The starting design, a nanobody, lay across the helices of its target, an HTH LysR-type domain-containing protein from Eubacteriales.

Target sequence: MTIQQIQYFLMAAEKMSFTETAKVMYVSQPAVSRQISLLEEEIGLELFRRNKSTLQLTGAGERLVAFFSKTFQEYREIRNELKTDAHKLSGVVTLGSTAVG

Starting nanobody: QVQLQESGGGLVQAGGSLRLSCAASGTSFSGYAMGWYRQAPGKQREWVAGITSRGVPFYADFVKGRFTISRDNAKNTVFLQMNSLKPEDTAVYYCNRISFNPYEDDGPWGKGTQVTVSS

Predicted complex (target, then binder):
Amino acid sequence: MTIQQIQYFLMAAEKMSFTETAKVMYVSQPAVSRQISLLEEEIGLELFRRNKSTLQLTGAGERLVAFFSKTFQEYREIRNELKTDAHKLSGVVTLGSTAVG
Amino acid sequence: QVQLQESGGGLVQAGGSLRLSCAASGTSFSGYAMGWYRQAPGKQREWVAGITSRGVPFYADFVKGRFTISRDNAKNTVFLQMNSLKPEDTAVYYCNRISFNPYEDDGPWGKGTQVTVSS
Repeated sequence: MTIQQIQYFLMAAEKMSFTETAKVMYVSQPAVSRQISLLEEEIGLELFRRNKSTLQLTGAGERLVAFFSKTFQEYREIRNELKTDAHKLSGVVTLGSTAVG
Repeated sequence: QVQLQESGGGLVQAGGSLRLSCAASGTSFSGYAMGWYRQAPGKQREWVAGITSRGVPFYADFVKGRFTISRDNAKNTVFLQMNSLKPEDTAVYYCNRISFNPYEDDGPWGKGTQVTVSS
């Protein structure tokens, strides 16, 4: 499972279209479709229902949109916390032996 | 430059209702998924609900059934109808664009709107 596969999945859920997803992500529609299918295979569940002219989320797809959106938000928050901690450590290093912090 | 203004918070008793609004300026939200988030003191900000650019809502498990997210693209506004409020819903509530790219930094956050639910 890759970050790119999750991004394609989330964008496809947003656009409800693999073609529009491909356009926004600057890739081919077959590349989007293949990466989403590989994600579904790894999870062992269909995330989209693919009718002739429509794309729909499954129940599993709806749950995973919520989960991955939350996970990306939590990752950004942790990254920002780590940047703040690194800034504190950098500030301590900049103050030399005052690494009393 | 995007500016976000949340409103509609206040003090309410448990079981009560509030309707939050989020007005955006500086760019149209019509092409983006939008979300509501909340942060209690000393806790991480957590996602509450989202709505796609096409109006399809998504909810965190803990709020599904009690809250309804909606949008008015013509007014560049997103709403959160909160019903059956509980004391654990007490937090500052924020709106923002939902990013599906984990490598992007968050966009600017507004000041939020305080929701306080008394028992």

In the binder's CDR3 loop, Phe100 rested on the target's Leu10 and Glu14, Pro102 sat against Ile3, Gln7 and Phe72, and both Pro102 and Glu104 made backbone hydrogen bonds to Arg79. The binder's framework residue Tyr37 met target Gln73.

Numbering is sequential along each chain. Mutated residues always belong to the binder, and the partners they touch to the target. All structures and changes in binding were predicted by computation, and none was measured.

## Variant 1

The first mutation put threonine in place of Asp106, a CDR3 residue that grazed Arg76. With this change, the complex was predicted to form more readily, and the variant became the current lead. Thr106 made no lasting contact, but framework Gln44 and Arg45 now met target Glu77, the arginine through a salt bridge. The benefit was probably indirect.

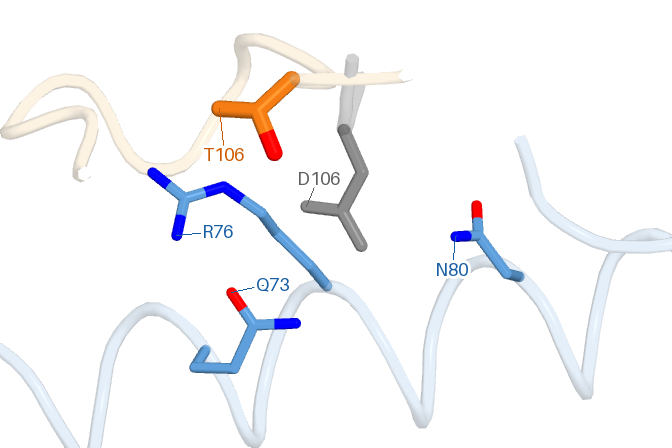
Threonine (orange) in place of Asp106 (gray), with target Gln73, Arg76 and Asn80 (blue). These views use one predicted model apiece and draw its polar contacts as dashes; the description keeps to bonds found in a majority of the models.

## Variant 2

Methionine went in place of CDR2's Phe58, which lay on Leu57, Glu62 and Val65; leucine in place of Phe100, on Leu10, Met11 and Glu14; and valine in place of Pro102, on Ile3, Gln7 and Phe72. When it came to this combination, predicted binding got worse. Leu100 kept the same partners, but Met58 moved to Ala66, and Val102 lost Ile3, Gln7 and the Arg79 bond. Neither of those two seemed to replace the lost ring's packing.

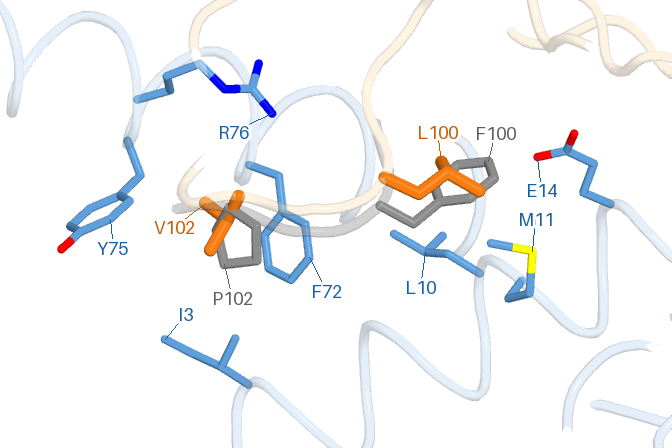
Leucine at 100 and valine at 102, with target Leu10, Met11, Glu14, Phe72 and Tyr75.

## Variant 3

This variant had tryptophan in place of Pro102, beside Ile3, Gln7 and Phe72, and asparagine in place of CDR2's Arg54, which touched Met16 and hydrogen-bonded to the Lys15 backbone. Relative to the current lead, the pair made a poorer predicted binder. Trp102 reached Tyr75 but gave up Gln7 and Arg79, while Asn54 was probably too short to hold the Lys15 backbone.

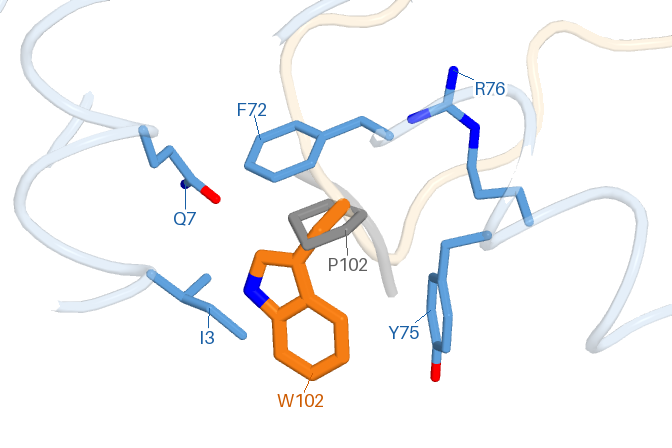
Tryptophan at 102, with target Ile3, Gln7, Phe72 and Tyr75.

## Variant 4

Aspartate went in place of CDR1's Tyr32, which brushed Glu14; valine in place of Arg54, the partner of Lys15 and Met16; and alanine in place of CDR3's Gly107, which had no stable contact. What these produced was much weaker predicted binding. No reliable placement emerged, so contacts could not explain the result, although valine lacks arginine's side-chain hydrogen-bond donors.

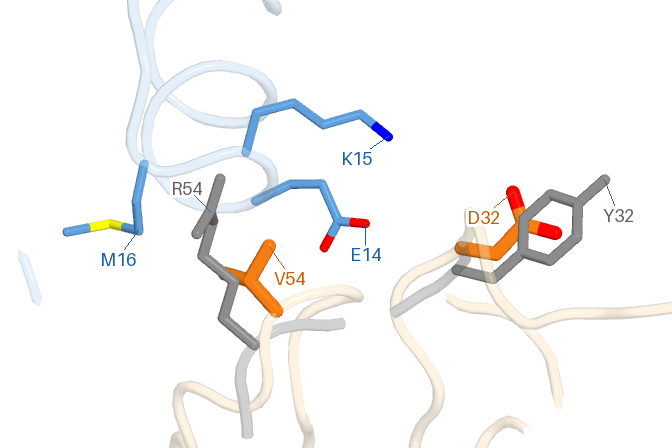
Valine at 54 and aspartate at 32, with target Glu14, Lys15 and Met16.

## Variant 5

Alanine went in place of Tyr32, near Glu14; glycine in place of CDR3's Ser99, backbone-bonded to Arg76; and serine in place of Pro102, on Ile3, Gln7 and Phe72. The predicted outcome for engagement was essentially no change. Gly99 kept its bond, while Ser102 only skimmed Gln7. The binder shifted, and new packing by its Trp47, Val56 and Phe58 may have compensated.

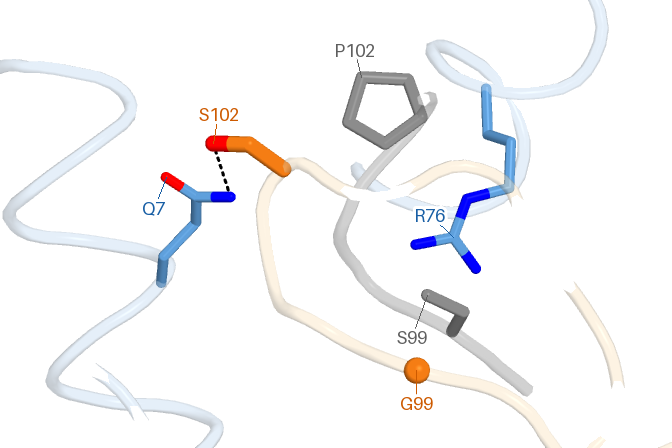
Serine at 102 and glycine at 99, with target Gln7 and Arg76, the old binder overlaid on the new pose.

## Variant 6

Asparagine went in place of CDR3's Asp105, which formed a salt bridge with Arg79. The computed result, compared with the current lead, was a wash. Asn105 hydrogen-bonded to the same arginine, suggesting that a neutral polar group could stand in for the charge.

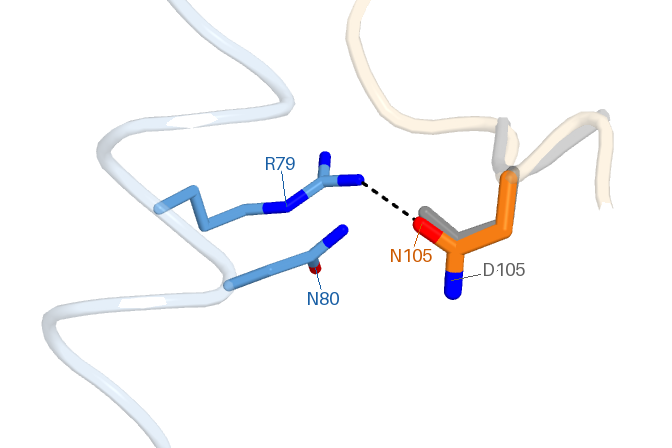
Asparagine at 105, with target Arg79 and Asn80.

## Variant 7

Isoleucine went in place of CDR1's Phe29, which had no regular partner; leucine in place of Ser99, bonded to Arg76; and phenylalanine in place of CDR3's Tyr103, which met Tyr75 and Arg79. With these mutations, the complex was expected to form less readily. Phe103 kept its contacts and Leu99 added packing against Arg76, but binder Phe100 lost Met11 and Pro102 lost Gln7. The bulkier leucine may have nudged the loop.

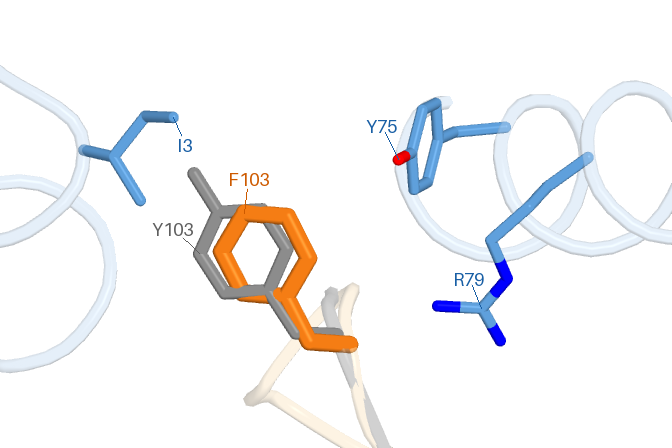
Phenylalanine at 103, with target Ile3, Tyr75 and Arg79.

## Variant 8

CDR2 received serine in place of Arg54, which held Lys15 and Met16, and glutamate in place of Phe58, which covered Leu57, Glu62 and Val65. As for this pair, modelled binding got far worse, and the binder could not be placed with confidence. Plausibly serine lacked reach, and glutamate brought negative charge to a partly hydrophobic patch already bearing an acid.

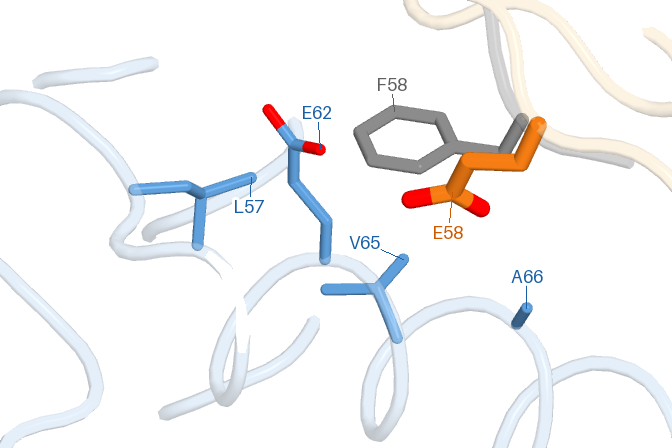
Glutamate at 58, with target Leu57, Glu62, Val65 and Ala66.

## Variant 9

CDR2 received phenylalanine in place of Thr52, which leaned on Glu14, and lysine in place of Arg54, which held Lys15 and Met16. Relative to the current lead, these made a far better predicted binder, and both were carried forward. Phe52 spread over Ala13, Glu14 and Val65, while Lys54 preserved arginine's contacts. Burial of more nonpolar surface was a likely reason, though neither mutation was tried alone.

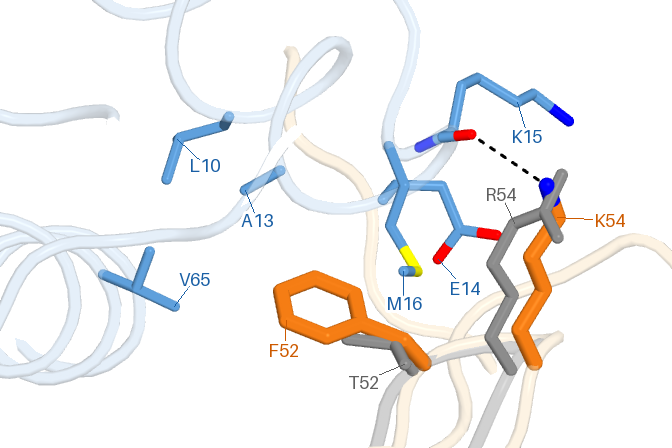
Phenylalanine at 52 and lysine at 54, with target Ala13, Glu14, Lys15, Met16 and Val65.

## Variant 10

The sole mutation was phenylalanine in place of Tyr103, which now rested on Ile3 and Tyr75. What it produced was practically unaltered predicted binding. Phe103 lost Ile3, stayed on Tyr75 and made a backbone bond to Arg79, so the hydroxyl appeared dispensable.

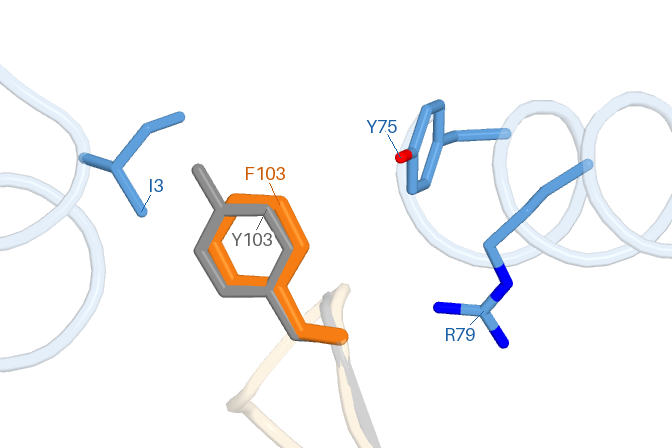
Phenylalanine in place of Tyr103, with target Ile3, Tyr75 and Arg79.

## Variant 11

Asparagine went in place of CDR2's Ser53, which hydrogen-bonded to Glu14 through backbone and side chain, and tyrosine in place of Phe100, on Leu10 and Glu14. The outcome for modelled engagement was no appreciable change. Asn53 lost serine's bonds, but Tyr100 bonded to Glu14 and reached Met11, so the effects may have cancelled.

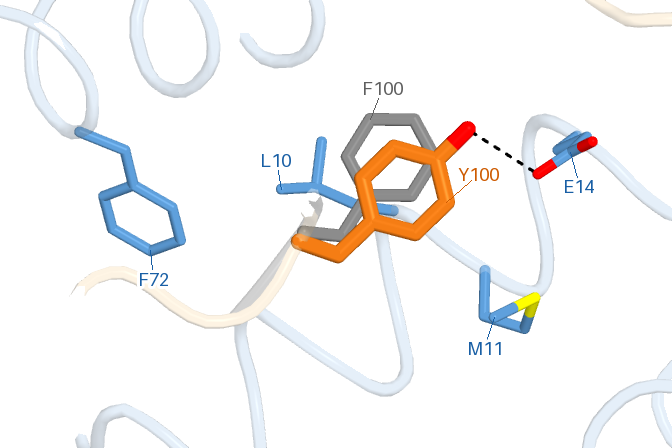
Tyrosine at 100, with target Leu10, Met11, Glu14 and Phe72.

## Variant 12

Arginine went in place of CDR1's Gly31, which skimmed Glu14 and Lys15, with aspartate in place of Tyr32 and proline in place of Thr106, neither then in steady contact. The predicted result against the current lead was a gain, and all three were kept. The new residues touched the target only lightly and binder Arg45 lost its salt bridge, so contacts did not explain the gain. Proline may have stiffened CDR3.

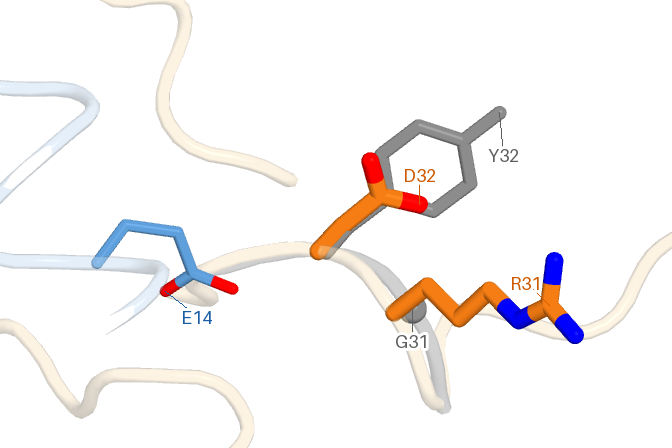
Arginine at 31 and aspartate at 32, with target Glu14.

## Variant 13

Isoleucine went in place of Phe52, on Ala13, Glu14 and Val65, and leucine in place of Asp105, paired with Arg79. With both mutations, the complex was predicted to form much less readily. Ile52 kept only Val65, Leu105 found no stable partner, and the binder shifted, losing framework contacts with Gln73, Glu77 and Glu81. Both loops had probably lost an anchor.

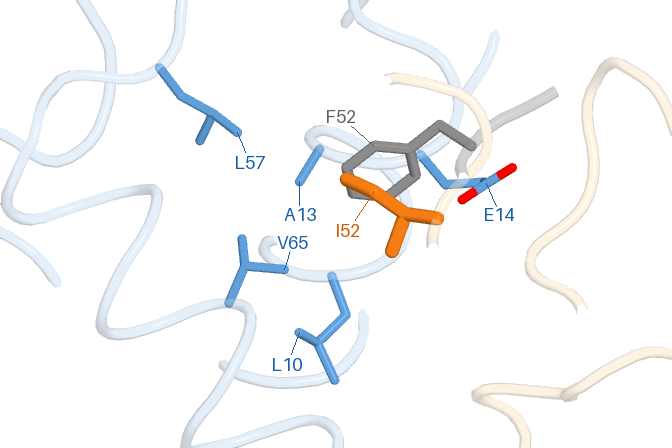
Isoleucine at 52, with target Ala13, Glu14 and Val65.

## Variant 14

Aspartate went in place of Lys54, on Lys15 and Met16; arginine in place of Ser99, bonded to Arg76; and threonine in place of Pro102, on Ile3, Gln7 and Phe72. When it came to this trio, computed binding got far worse. No dependable structure showed why, but aspartate cannot donate a hydrogen bond to a backbone carbonyl, and Arg99 may have repelled target Arg76.

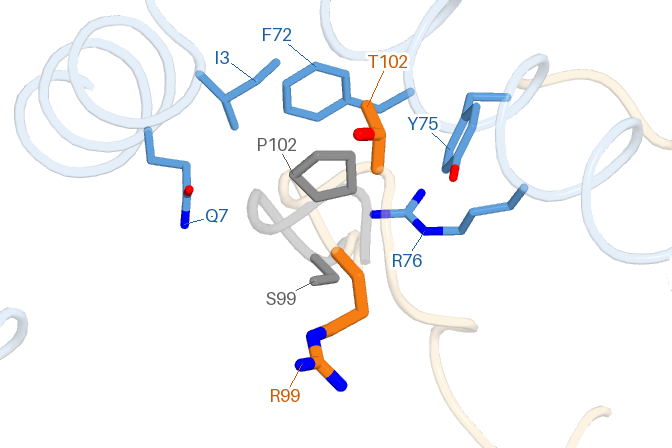
Threonine at 102 and arginine at 99, laid onto the earlier design's pose, with target Ile3, Gln7, Phe72 and Arg76.

## Variant 15

Threonine went in place of Lys54, on Lys15 and Met16; methionine in place of Phe58, on Val65; and arginine in place of Pro106, which grazed Arg76. Relative to the current lead, these made a far poorer predicted binder. In a shifted pose, Thr54 lost the Lys15 bond, Met58 slid to Ala66 and Ser69, and Arg106 sat near the like-charged target Arg76. Each could have contributed.

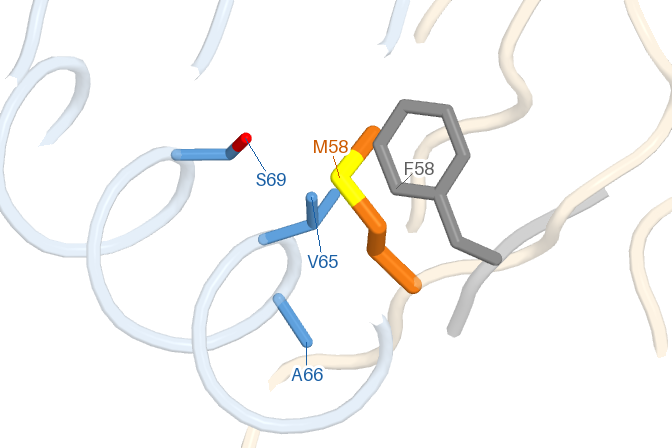
Methionine at 58, with target Val65, Ala66 and Ser69.

## Variant 16

Arginine went in place of Lys54, on Lys15 and Met16; glycine in place of Ser99, bonded to Arg76; and tryptophan in place of Asp105, paired with Arg79. What they produced was much weaker modelled binding. Arg54 turned to Ala13 and Glu62, and Trp105 traded the salt bridge for packing against Arg76, Glu77 and Asn80. Since Arg54 and Gly99 had been tolerated before, tryptophan was the likeliest cause.

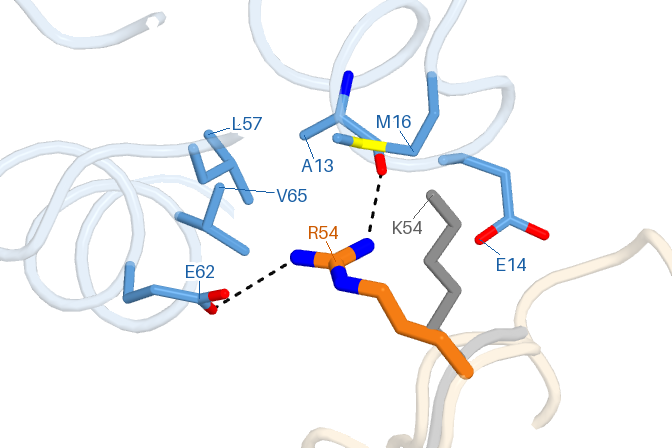
Arginine at 54, with target Ala13, Met16 and Glu62, the old binder overlaid on the new pose.

## Variant 17

Lysine went in place of Arg31, which brushed Glu14 and Lys15, and alanine in place of Pro102, on Ile3, Gln7 and Phe72. The expected outcome for engagement was no real change. Lys31 stayed peripheral, while Ala102 kept Phe72 and made a backbone bond to Gln7. Like serine earlier, alanine seemed small enough to fit.

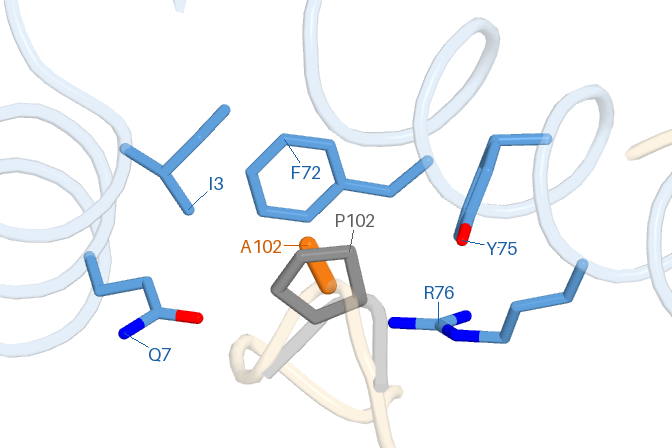
Alanine at 102, with target Ile3, Gln7 and Phe72.

## Variant 18

Threonine went in place of Phe52, on Ala13, Glu14 and Val65; valine in place of Lys54, on Lys15 and Met16; and leucine in place of CDR3's Asn101, which met Gln7 and Arg76. The predicted result against the current lead was a large loss. Thr52 lost Ala13, Val54 lost the Lys15 bond, and Leu101 moved to Met11 and Met25 as the binder shifted. A loosened CDR2 probably contributed.

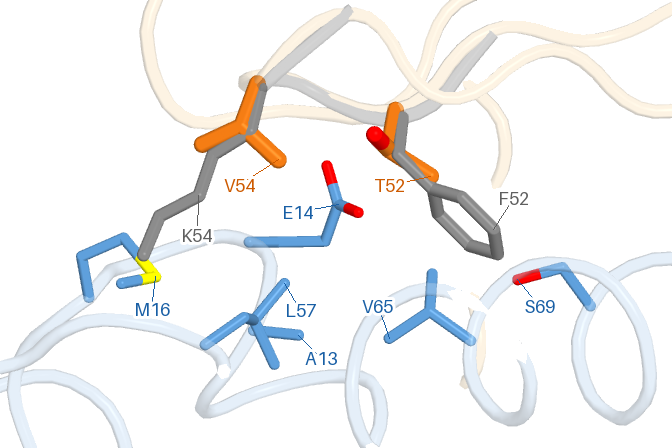
Threonine at 52 and valine at 54, with target Ala13, Glu14, Met16 and Val65, the old binder overlaid on the new pose.

## Variant 19

Isoleucine went in place of Arg31, near Glu14 and Lys15; aspartate in place of Asn101, on Gln7 and Arg76; and leucine in place of Asp105, paired with Arg79. With these mutations, the complex was expected to form far less readily. Asp101 lost Gln7, Leu105 lost the salt bridge, and binder Ser99 released Arg76, suggesting that CDR3's polar network had frayed.

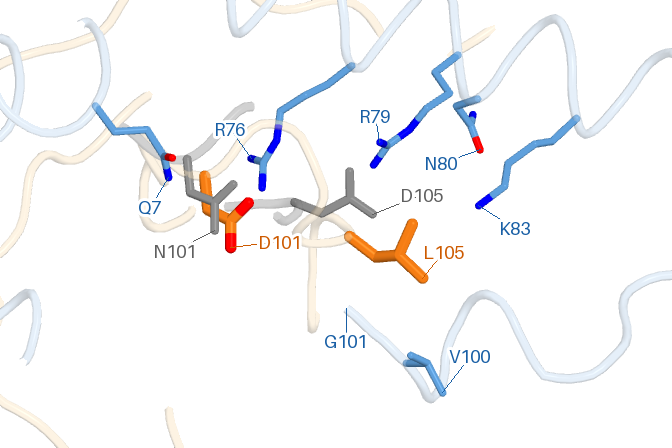
Leucine at 105 and aspartate at 101, with target Gln7, Arg76 and Arg79.

## The resulting design

The best design was variant 12, predicted to bind far better than the start. It carried the new residues Arg31, Asp32, Phe52, Lys54 and Pro106.

Final nanobody: QVQLQESGGGLVQAGGSLRLSCAASGTSFSRDAMGWYRQAPGKQREWVAGIFSKGVPFYADFVKGRFTISRDNAKNTVFLQMNSLKPEDTAVYYCNRISFNPYEDPGPWGKGTQVTVSS

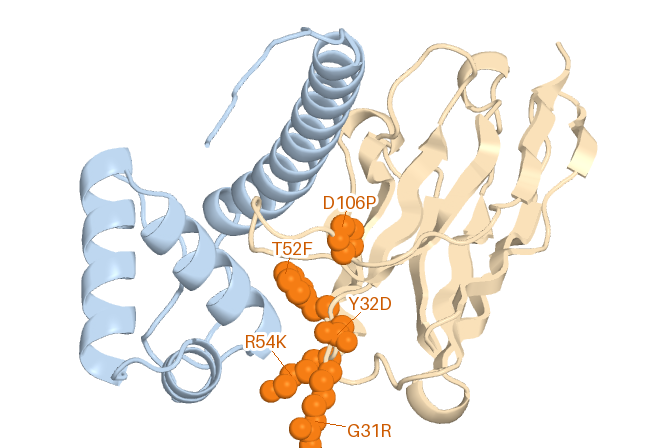
The final complex, target pale blue and binder pale orange, with side chains that differ from the start as orange spheres.

The predictions favored a binder anchored by CDR2 and CDR3 and supported by framework Tyr37, Gln44 and Trp47. In CDR2 they favored aromatic rings at 52 and 58 around target Val65, and a long, basic hydrogen-bond donor at 54 for the Lys15 backbone. Target Glu14 accepted a hydroxyl from either Ser53 or Tyr100 of the binder.

In CDR3 they favored backbone bonds to target Arg76 and Arg79, aromatic residues at 100 and 103, asparagine at 101, proline or a small residue at 102, and aspartate or asparagine at 105.

The choices to avoid, all inferred from combined mutations, were shorter side chains at 54, loss of the ring at 52 or 58, bulk at 99 or 102, hydrophobic residues at 105, and positive charge beside target Arg76.